Nanobody edits against a Streptomyces thioesterase domain-containing protein

A phenylalanine on a helix of the target, a thioesterase domain-containing protein from Streptomyces, marked the site examined here. Arginine, glutamate and threonine residues lay close by, and glycine-containing loops bordered the surface. The binder was a nanobody of 114 residues.

Target sequence: MAVPGSWKSLTSDGKDVVLAVDFAVTGRPQAGFPDFVALARPQFSLWETLPPAPEEDAGMTGADYVERWAEDVLREGRPVRAVMGYCVGAVYAAALAERIGQHQGETPALIGFDPELPRRDVVCHHFLTTMEGMSGLLKPEEIAHAQQAAGQALTDESDIKKFGERLLAIFREVGGAAFARVGLDAKRSEEFVATFGLFLHFFVRGSDLDPTNGWKSLTAMTSATATSGLNPLSEADRAARVAKEIRFPVEHADLLRTPDVATTVTGLLS

Starting nanobody: QVQLVESGGGLVQAGGSLRLSCAASGSILGSVIAGWYRQAPGKQRELVAAIIGGIFISYADSVKGRFTLSRDNAKNTVYLQMNSLKPEDTAVYYCNVVGKKNYWGQGTQVTVSS

This is the structural model for those sequences.
């Protein structure tokens, strides 16, 4: 069965659709929904978000992303059973579930994996973690330069969207020689930089959305990584932020490749 | 250590088809580049087709419309379907996967006869 243009099919089964909100730039060490599918082998159709083309992405807000994804799903007319989000993807997932629920009459179930607000420290952490995951492309001194420049930008730039653009500029700077070393010409190098820009935009434009009300219905799959998801919050604040929290003794990066997580999610959706 | 094992090369008549496979001994999900380069005698190695940045499949202009790159994540395998082959496609084809480390296969010969 054909999937809408803003979605990628990970599985095709049954008439109900489960939606997954994530955007994994290459080089990231964190598991993605393709890993989850390989473990869960779900008995439902699972669709994952696609970013807009780089030329469409210019000027879009986080709300524009949600509307783009929602319109394509709603045009298909298939019942959406649940919306899942990884990290900042849970911010988008809450908005998407609300938008779909208003149209289809039943609000989809909402699941988050280390649900996380888009803050500058969060974006910086994921940026640097992604740089470290590119050590086959980037030299250690290029990674170190990116670390220093990102740290300076974190000090200098308080606006999260401008901070994201600073990070993209840093990637373009350290990537130039690296792209040449692996034989990419200028056109292919620009495609790579543009793809990385889509990743950063996905993170920072989540700041256009307020997940507070939607997360009161969210079931959170929580890792053991102290700085991820809900873990920095007090027990009271965690309980106030989400409807239910299920904790796993695994790292943030491993949530979507953990069999116990896959089994728990499949049980929630059955 | 990830090892890349290429297969599917060989001799084929012009206009024919071949399918190259690159099986990785470990996970390739997170690679920043996964695809194929080629090198003809006396020429520099050139990109043929690759998944770049995890989303965009990029093809050399000379193969666009004739070659198709795909990836099977469950099998940790990258494929290159080569259709409408021309003598100019004759080269050693190398699998390349780049992530935390940069891995190359040993190469597989493709020879296209007129």
């Amino acid at each position: 069965m054909a999937v809408p243009g803003s979605w990628k099919s990970l599985t095709s089964d049954g008439k109900d659709v489960v939606l997954a909100v994530d955007f994994a730039v290459t080089g990231r060490p964190q598991a993605g929904f393709p890993d989850f599918v390989a473990l869960a082998r779900p008995q439902f159709s699972l669709w994952e978000t696609l970013p807009p083309a780089p030329e469409e992405d210019a000027g879009m807000t986080g709300a524009d992303y949600v509307e783009r994804w929602a319109e394509d799903v709603l045009r298909e007319g298939r019942p959406v059973r649940a919306v899942m989000g990884y990290c900042v993807g849970a911010v988008y997932a809450a908005a998407l579930a609300e938008r779909i629920g208003q149209h289809q009459g039943e609000t989809p179930a909402l699941i988050g994996f280390d649900p996380e607000l888009p803050r500058r420290d969060v974006v910086c952490h994921h940026f640097l973690t992604t740089m470290e995951g590119m050590s086959g492309l980037l030299k250690p001194e290029e990674i170190a330069h990116a670390q220093q420049a990102a740290g300076q930008a974190l000090t200098d730039e308080s606006d999260i969207k401008k901070f994201g653009e600073r990070l993209l500029a840093i990637f373009r700077e350290v990537g130039g020689a690296a792209f040449a070393r692996v034989g990419l010409d200028a056109k292919r190098s620009e495609e790579f930089v543009a793809t990385f820009g889509l990743f950063l935009h996905f993170f920072v434009r989540g700041s256009d959305l307020d997940p507070t009300n939607g997360w009161k219905s969210l079931t959170a799959m929580t890792s053991a990584t102290a700085t991820s998801g809900l873990n920095p919050l007090s027990e009271a604040d965690r309980a106030a932020r989400v409807a239910k929290e299920i904790r796993f003794p695994v790292e943030h990066a491993d949530l979507l490749r953990t069999p116990d997580v896959a089994t728990t999610v499949t049980g929630l959706l059955s | 250590q990830v090892q890349l094992v290429e297969s599917g090369g060989g001799l084929v008549q012009a206009g024919g088809s071949l399918r190259l496979s690159c099986a990785a001994s470990g996970s390739i999900l997170g690679s920043v580049i996964a695809g194929w380069y080629r090198q003809a005698p006396g020429k520099q190695r050139e990109l043929v087709a690759a998944i770049i940045g995890g989303i965009f499949i990029s093809y050399a202009d000379s193969v666009k419309g004739r070659f198709t790159l795909s990836r099977d994540n469950a099998k940790n395998t990258v494929y290159l379907q080569m259709n409408s082959l021309k003598p100019e496609d004759t080269a050693v084809y190398y699998c390349n996967v780049v992530g935390k480390k940069n891995y190359w296969g040993q190469g597989t010969q493709v020879t296209v006869s007129s």

All structures and binding outcomes described here were predicted by computation, and none was measured. Residues are numbered sequentially along each chain, rather than by an antibody convention.

Initially, the binder's Val32 (CDR1) and Ile52 (CDR2) met that phenylalanine, target Phe192. CDR1 and CDR2 also hydrogen-bonded to the target's Thr26–Gly27 loop, and CDR3 to its Gly133–Gly136 segment. Each mutant was compared with the parent sequence, meaning the best design up to that point.

1. G54K, in CDR2, was expected to hurt binding. The glycine backbone had hydrogen-bonded to target Thr26, whereas the lysine mutant could not be placed reliably on the target. The loop may have needed glycine's small size or conformational freedom.

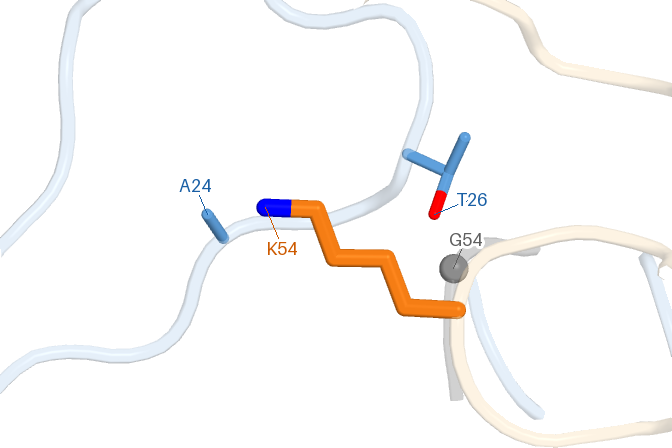
G54K beside target Ala24 and Thr26, with the old side chain gray, the new one orange and target residues blue. Dashes in these pictures mark polar contacts in a single prediction; only those that persist from model to model count as bonds in the text.

2. For S31N, in CDR1, predicted binding was essentially unchanged. Serine had only grazed target Thr26 and Gly27, while asparagine bonded to Thr26 through its backbone. In the framework, Leu47 reached target Arg188 and Asp61 paired with target Lys187, but these additions did not earn the edit a place.

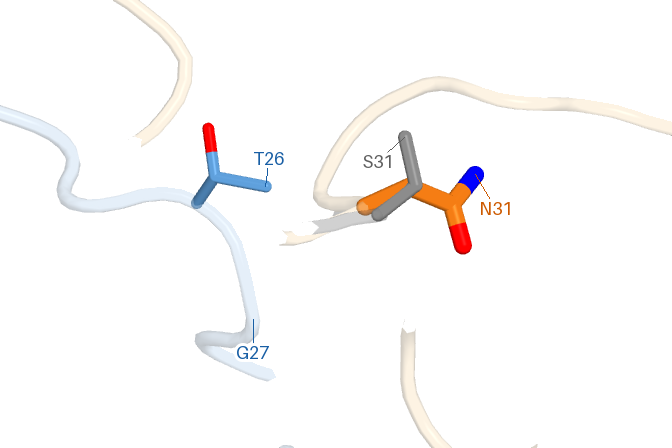
S31N with target Thr26 and Gly27.

3. V32P was expected to hurt. This CDR1 valine had rested against target Thr26, Met134 and Phe192, and with proline no dependable complex emerged. Proline restricts the backbone and lacks an amide hydrogen, so it may have disturbed the loop's fit to this largely nonpolar patch.

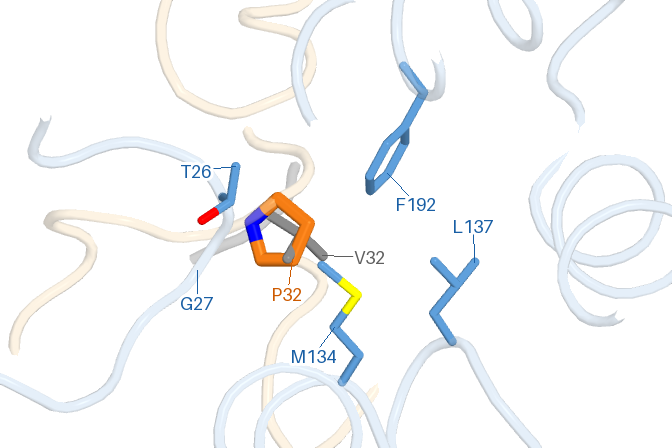
V32P with target Thr26, Gly27, Met134, Leu137 and Phe192.

4. F56T, in CDR2, was expected to help greatly. Phenylalanine had lain against target Pro54, Thr195 and Leu198; threonine touched only Thr195, but also hydrogen-bonded to it. A small hydroxyl-bearing residue apparently suited this spot better than a ring, even though binder Ile55 lost target Phe23 and binder Ser58 lost its bond to Arg188. The mutant became the parent sequence.

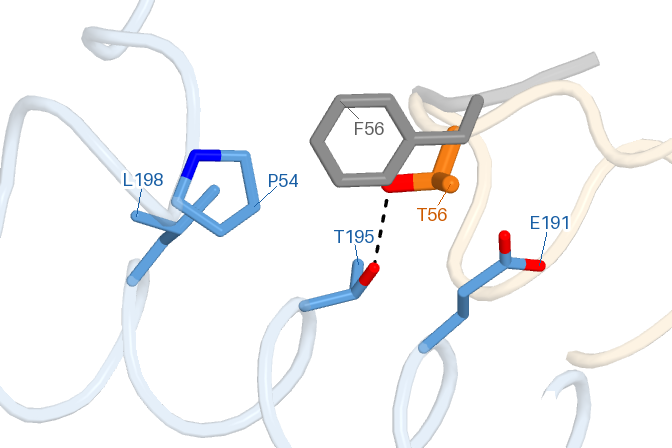
F56T with target Pro54, Glu191, Thr195 and Leu198.

5. With V32G, the expected harm was large. Valine had been nestled among target Thr26, Met134, Leu137 and Phe192, and without its side chain the binder's position became uncertain. Together with the proline result, this suggested a need for branched nonpolar bulk on an ordinary backbone.

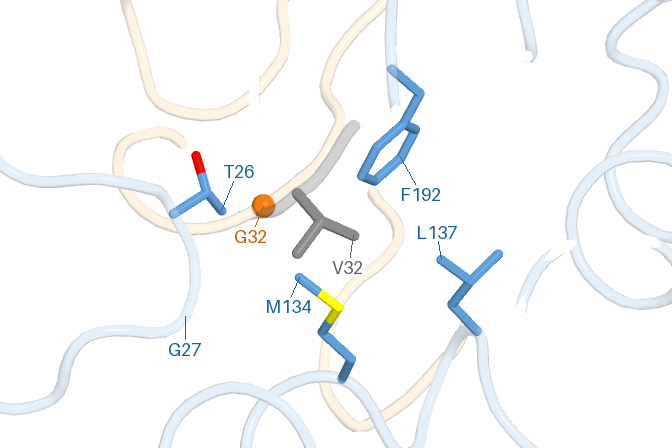
V32G laid onto the earlier design's pose, with target Thr26, Gly27, Met134, Leu137 and Phe192.

6. S31R was expected to hurt severely. In the current parent sequence, the serine backbone bonded to target Thr26; the arginine mutant yielded no trustworthy arrangement. Since asparagine had been tolerated earlier, arginine's length or charge was a plausible cause.

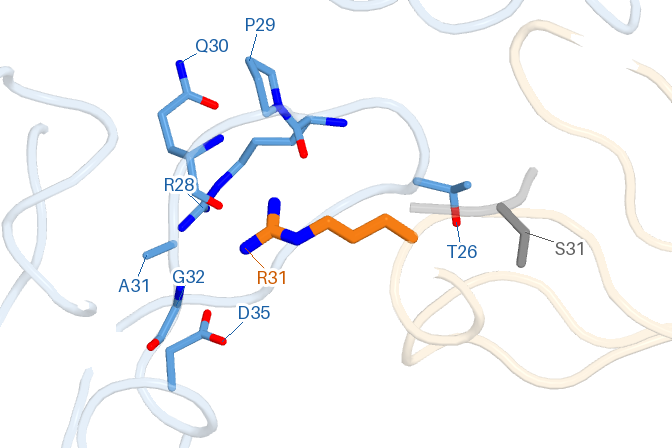
S31R laid onto the earlier design's pose, near target Thr26, Arg28, Gln30 and Asp35.

7. A steep decline in predicted binding followed I52E. Glutamate touched target Phe192 as isoleucine had, and binder Ile55 even gained target Phe23 and Pro51, so the contacts alone did not explain the result. A carboxylate may have been costly beside an aromatic ring and the target's acidic Glu191.

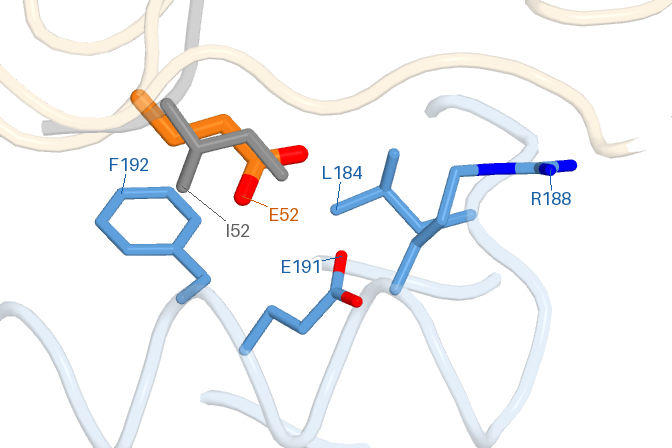
I52E with target Leu184, Arg188, Glu191 and Phe192.

8. I52Y was expected to help. Where isoleucine had met only target Phe192, tyrosine extended across Glu191, Phe192 and Thr195 and hydrogen-bonded to the backbone of Arg188. A broad ring with a polar tip seemed well matched to this helix face. Binder Ile55 gained target Pro51, while Gly54 lost its bond to Thr26. The edit joined F56T in the parent sequence.

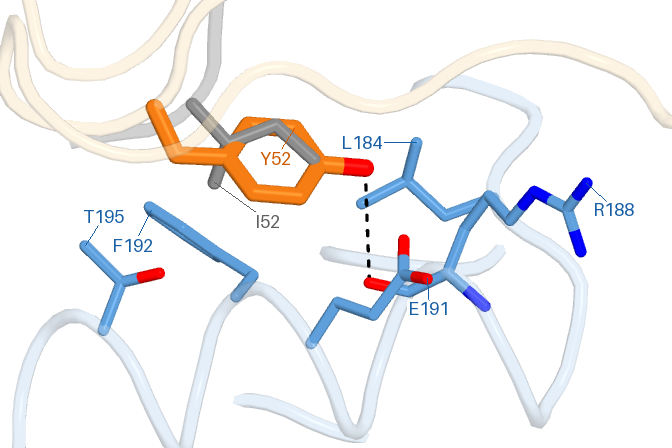
I52Y with target Leu184, Arg188, Glu191, Phe192 and Thr195.

9. G30N, in CDR1, was expected neither to help nor to hurt. A backbone-to-backbone hydrogen bond with target Gly27 gave way to simple contact with the same residue. That bond appeared dispensable, and glycine was retained.

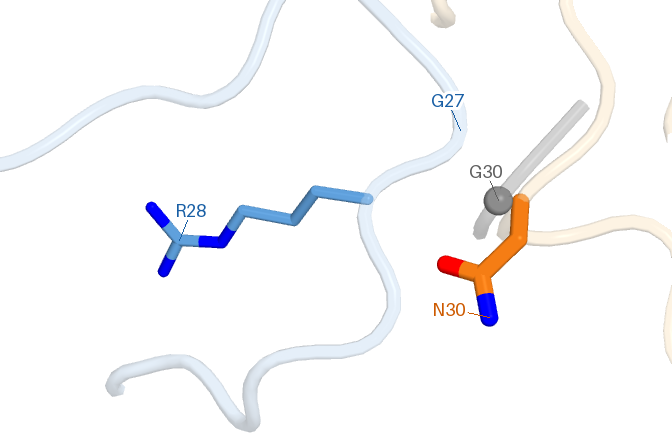
G30N with target Gly27 and Arg28.

10. S58I, in CDR2, was expected to hurt considerably. Serine had hydrogen-bonded to target Glu191, whereas isoleucine merely pressed against Arg188 and Glu191. Binder Tyr52 gained target Leu184 but lost its bond to the Arg188 backbone. A nonpolar branch probably sat poorly between charged residues that a hydroxyl could satisfy.

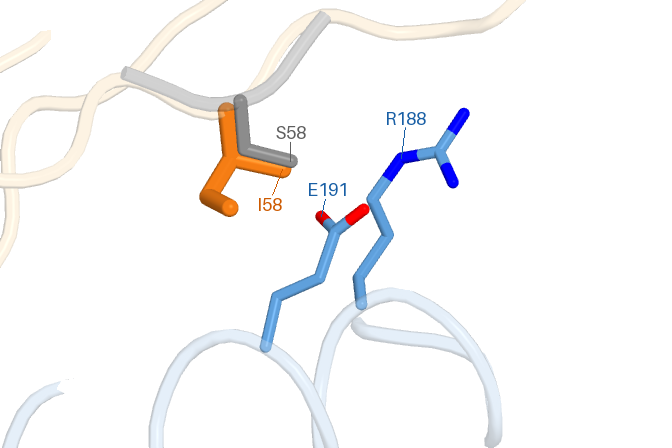
S58I with target Arg188 and Glu191.

11. G53R left the binding prediction about level and was not adopted. This CDR2 glycine had bonded to target Thr26 through its backbone; arginine gave that up and reached target Phe196 and Phe199. There was evidently room for a long side chain, although the lost bond or the added charge may have offset the new contacts.

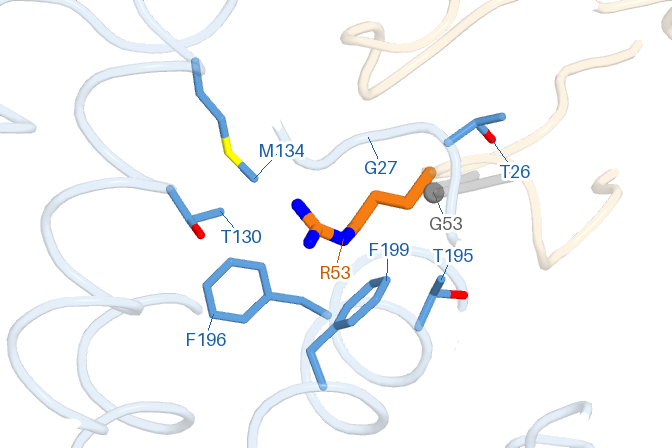
G53R with target residues including Thr26, Met134, Phe196 and Phe199.

12. Y59D, at the end of CDR2, was expected to hurt badly. Aspartate preserved the backbone bond to target Arg188, but binder Tyr52 lost its own bond to that residue, and Ile55 exchanged target Pro51 for Val25. The effect seemed indirect, perhaps because the tyrosine ring had helped hold CDR2 in shape.

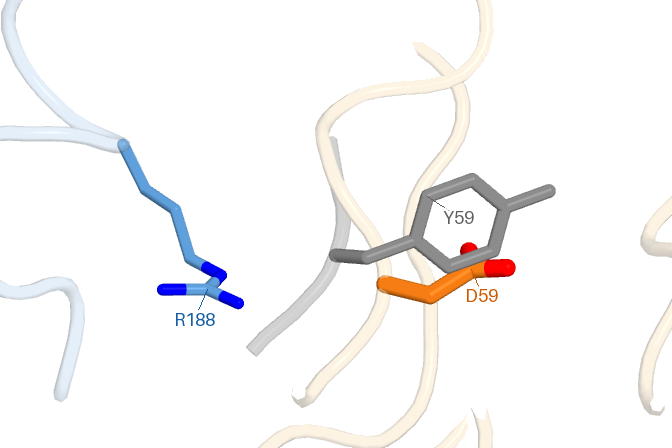
Y59D with target Arg188.

13. Y52V was also expected to hurt greatly. Valine kept target Phe192 but surrendered Glu191, Thr195 and the hydrogen bond to the Arg188 backbone; a new contact between binder Ile33 and target Val182 did not compensate. As with isoleucine, an aliphatic side chain apparently fell short of tyrosine's reach and polar tip.

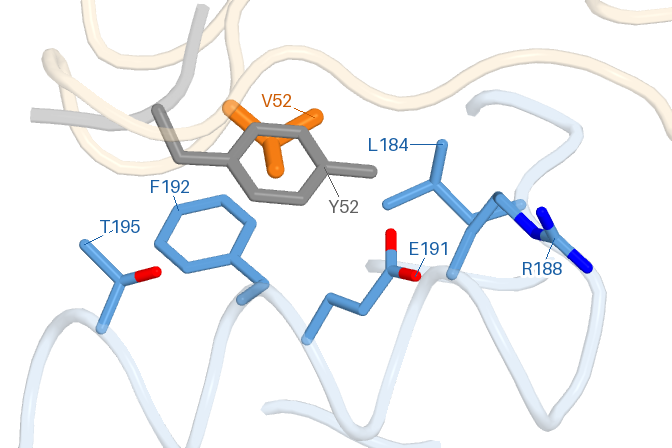
Y52V with target Leu184, Arg188, Glu191, Phe192 and Thr195.

14. G53M was expected to help. Methionine preserved glycine's backbone bond to target Thr26, added a backbone-to-backbone bond there, and settled among Val25, Phe192, Thr195 and Phe196. Unlike arginine, it seemed to fill this nonpolar recess without introducing charge or releasing the loop. Binder Leu29, Gly54 and Ser58 gained bonds to target Gly27, Thr26 and Arg188, respectively, while Tyr59 lost its bond to Arg188. The edit entered the parent sequence.

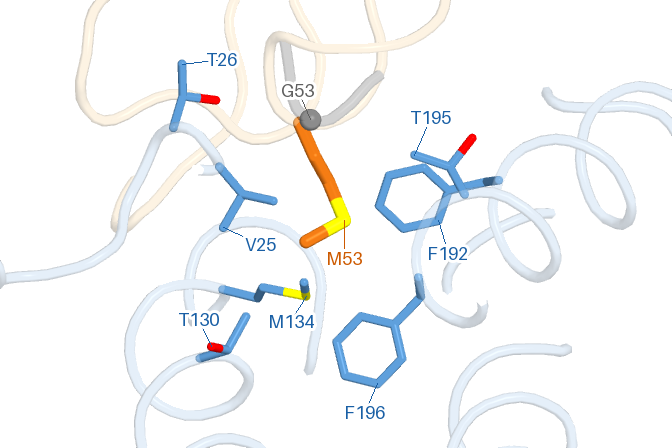
G53M with target residues including Val25, Thr26, Phe192, Thr195 and Phe196.

15. No appreciable change was expected from I33T, in CDR1, and it was set aside. Threonine, branched like isoleucine, maintained contact with target Phe192. Binder Tyr59 replaced Ser58 in bonding to target Arg188, and binder Lys64 approached that similarly charged residue. The position seemed to tolerate some polarity.

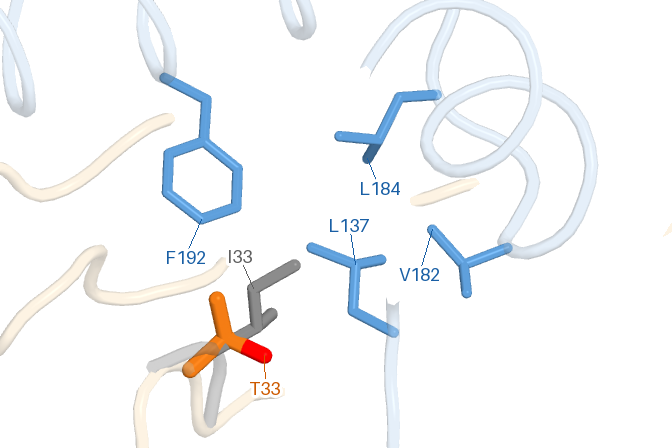
I33T with target Leu137, Val182, Leu184 and Phe192.

16. G99I, in CDR3, proved neutral in the prediction and was not kept. Backbone pairing with target Gly136 survived, although that with Ser135 did not. Binder Lys100 also lost target Gly133, and Leu29 its bond to Gly27. Some of these backbone bonds could apparently be spared.

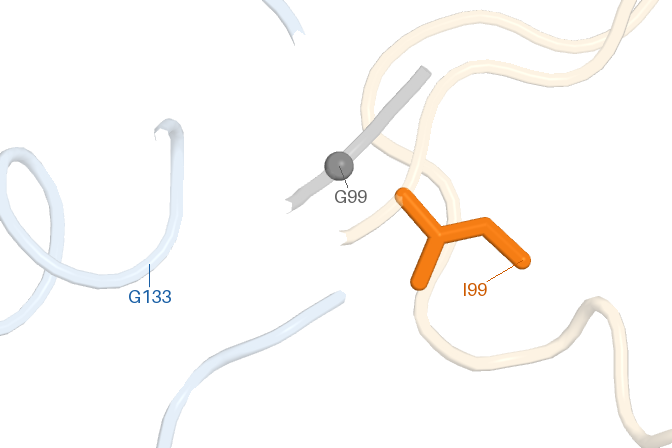
G99I with target Gly133.

17. V98E, in CDR3, was expected to hurt. Valine had covered target Gly136 and Leu137, while glutamate touched Val182 instead, and binder Asn102 lost Gly136. Tyr59 again replaced Ser58 as a partner of target Arg188. The carboxylate was probably ill suited to these nonpolar neighbours, and valine remained.

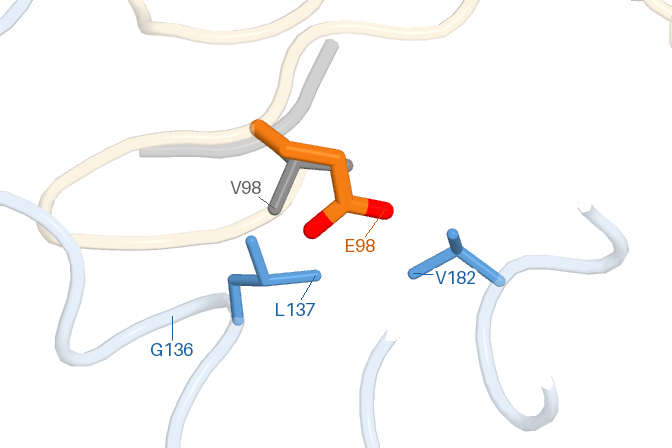
V98E with target Gly136, Leu137 and Val182.

The best design overall was F56T+I52Y+G53M, with all its edits in CDR2. Its predicted binding was far better than that of the starting nanobody, and its interface was modelled with confidence.

Final nanobody: QVQLVESGGGLVQAGGSLRLSCAASGSILGSVIAGWYRQAPGKQRELVAAIYMGITISYADSVKGRFTLSRDNAKNTVYLQMNSLKPEDTAVYYCNVVGKKNYWGQGTQVTVSS

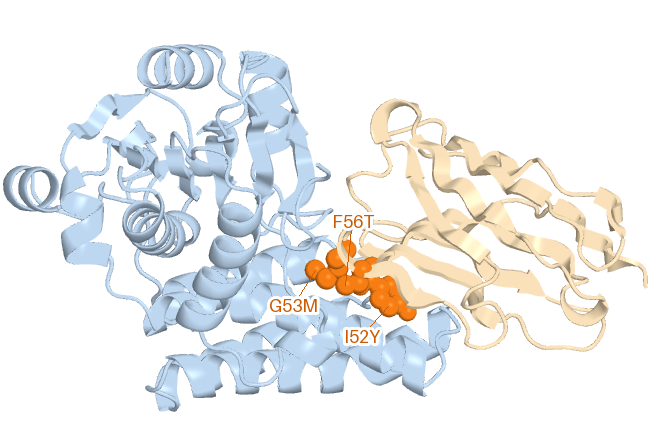
The final complex, with the target pale blue, the binder pale orange and side chains that differ from the start shown as orange spheres.

The predictions favored a binder that surrounded target Phe192 with nonpolar surface while satisfying the polar groups nearby. At binder position 52 this meant tyrosine, spanning the helix and bonding to the Arg188 backbone. Position 53 favored a long, uncharged methionine between target Val25 and Phe196, and position 32 a valine against target Met134 and Phe192. Small hydroxyl-bearing residues suited the polar contacts, with Thr56 facing target Thr195 and Ser58 facing Arg188 and Glu191. Gly54 and Ser31 held the target's Thr26 through their backbones, Val98 covered its Gly136 and Leu137, and Tyr59 seemed to support CDR2. Binder positions 30, 33 and 99 tolerated the substitutions tried.

The predictions argued against acidic residues at binder positions 52, 59 and 98, arginine at 31, lysine at 54, and glycine or proline at 32. They also disfavored aliphatic replacements for Tyr52 or Ser58 and a bulky phenylalanine at 56. Additional contact alone was not enough: the favored side chains matched both the space and the polarity of the target surface they faced.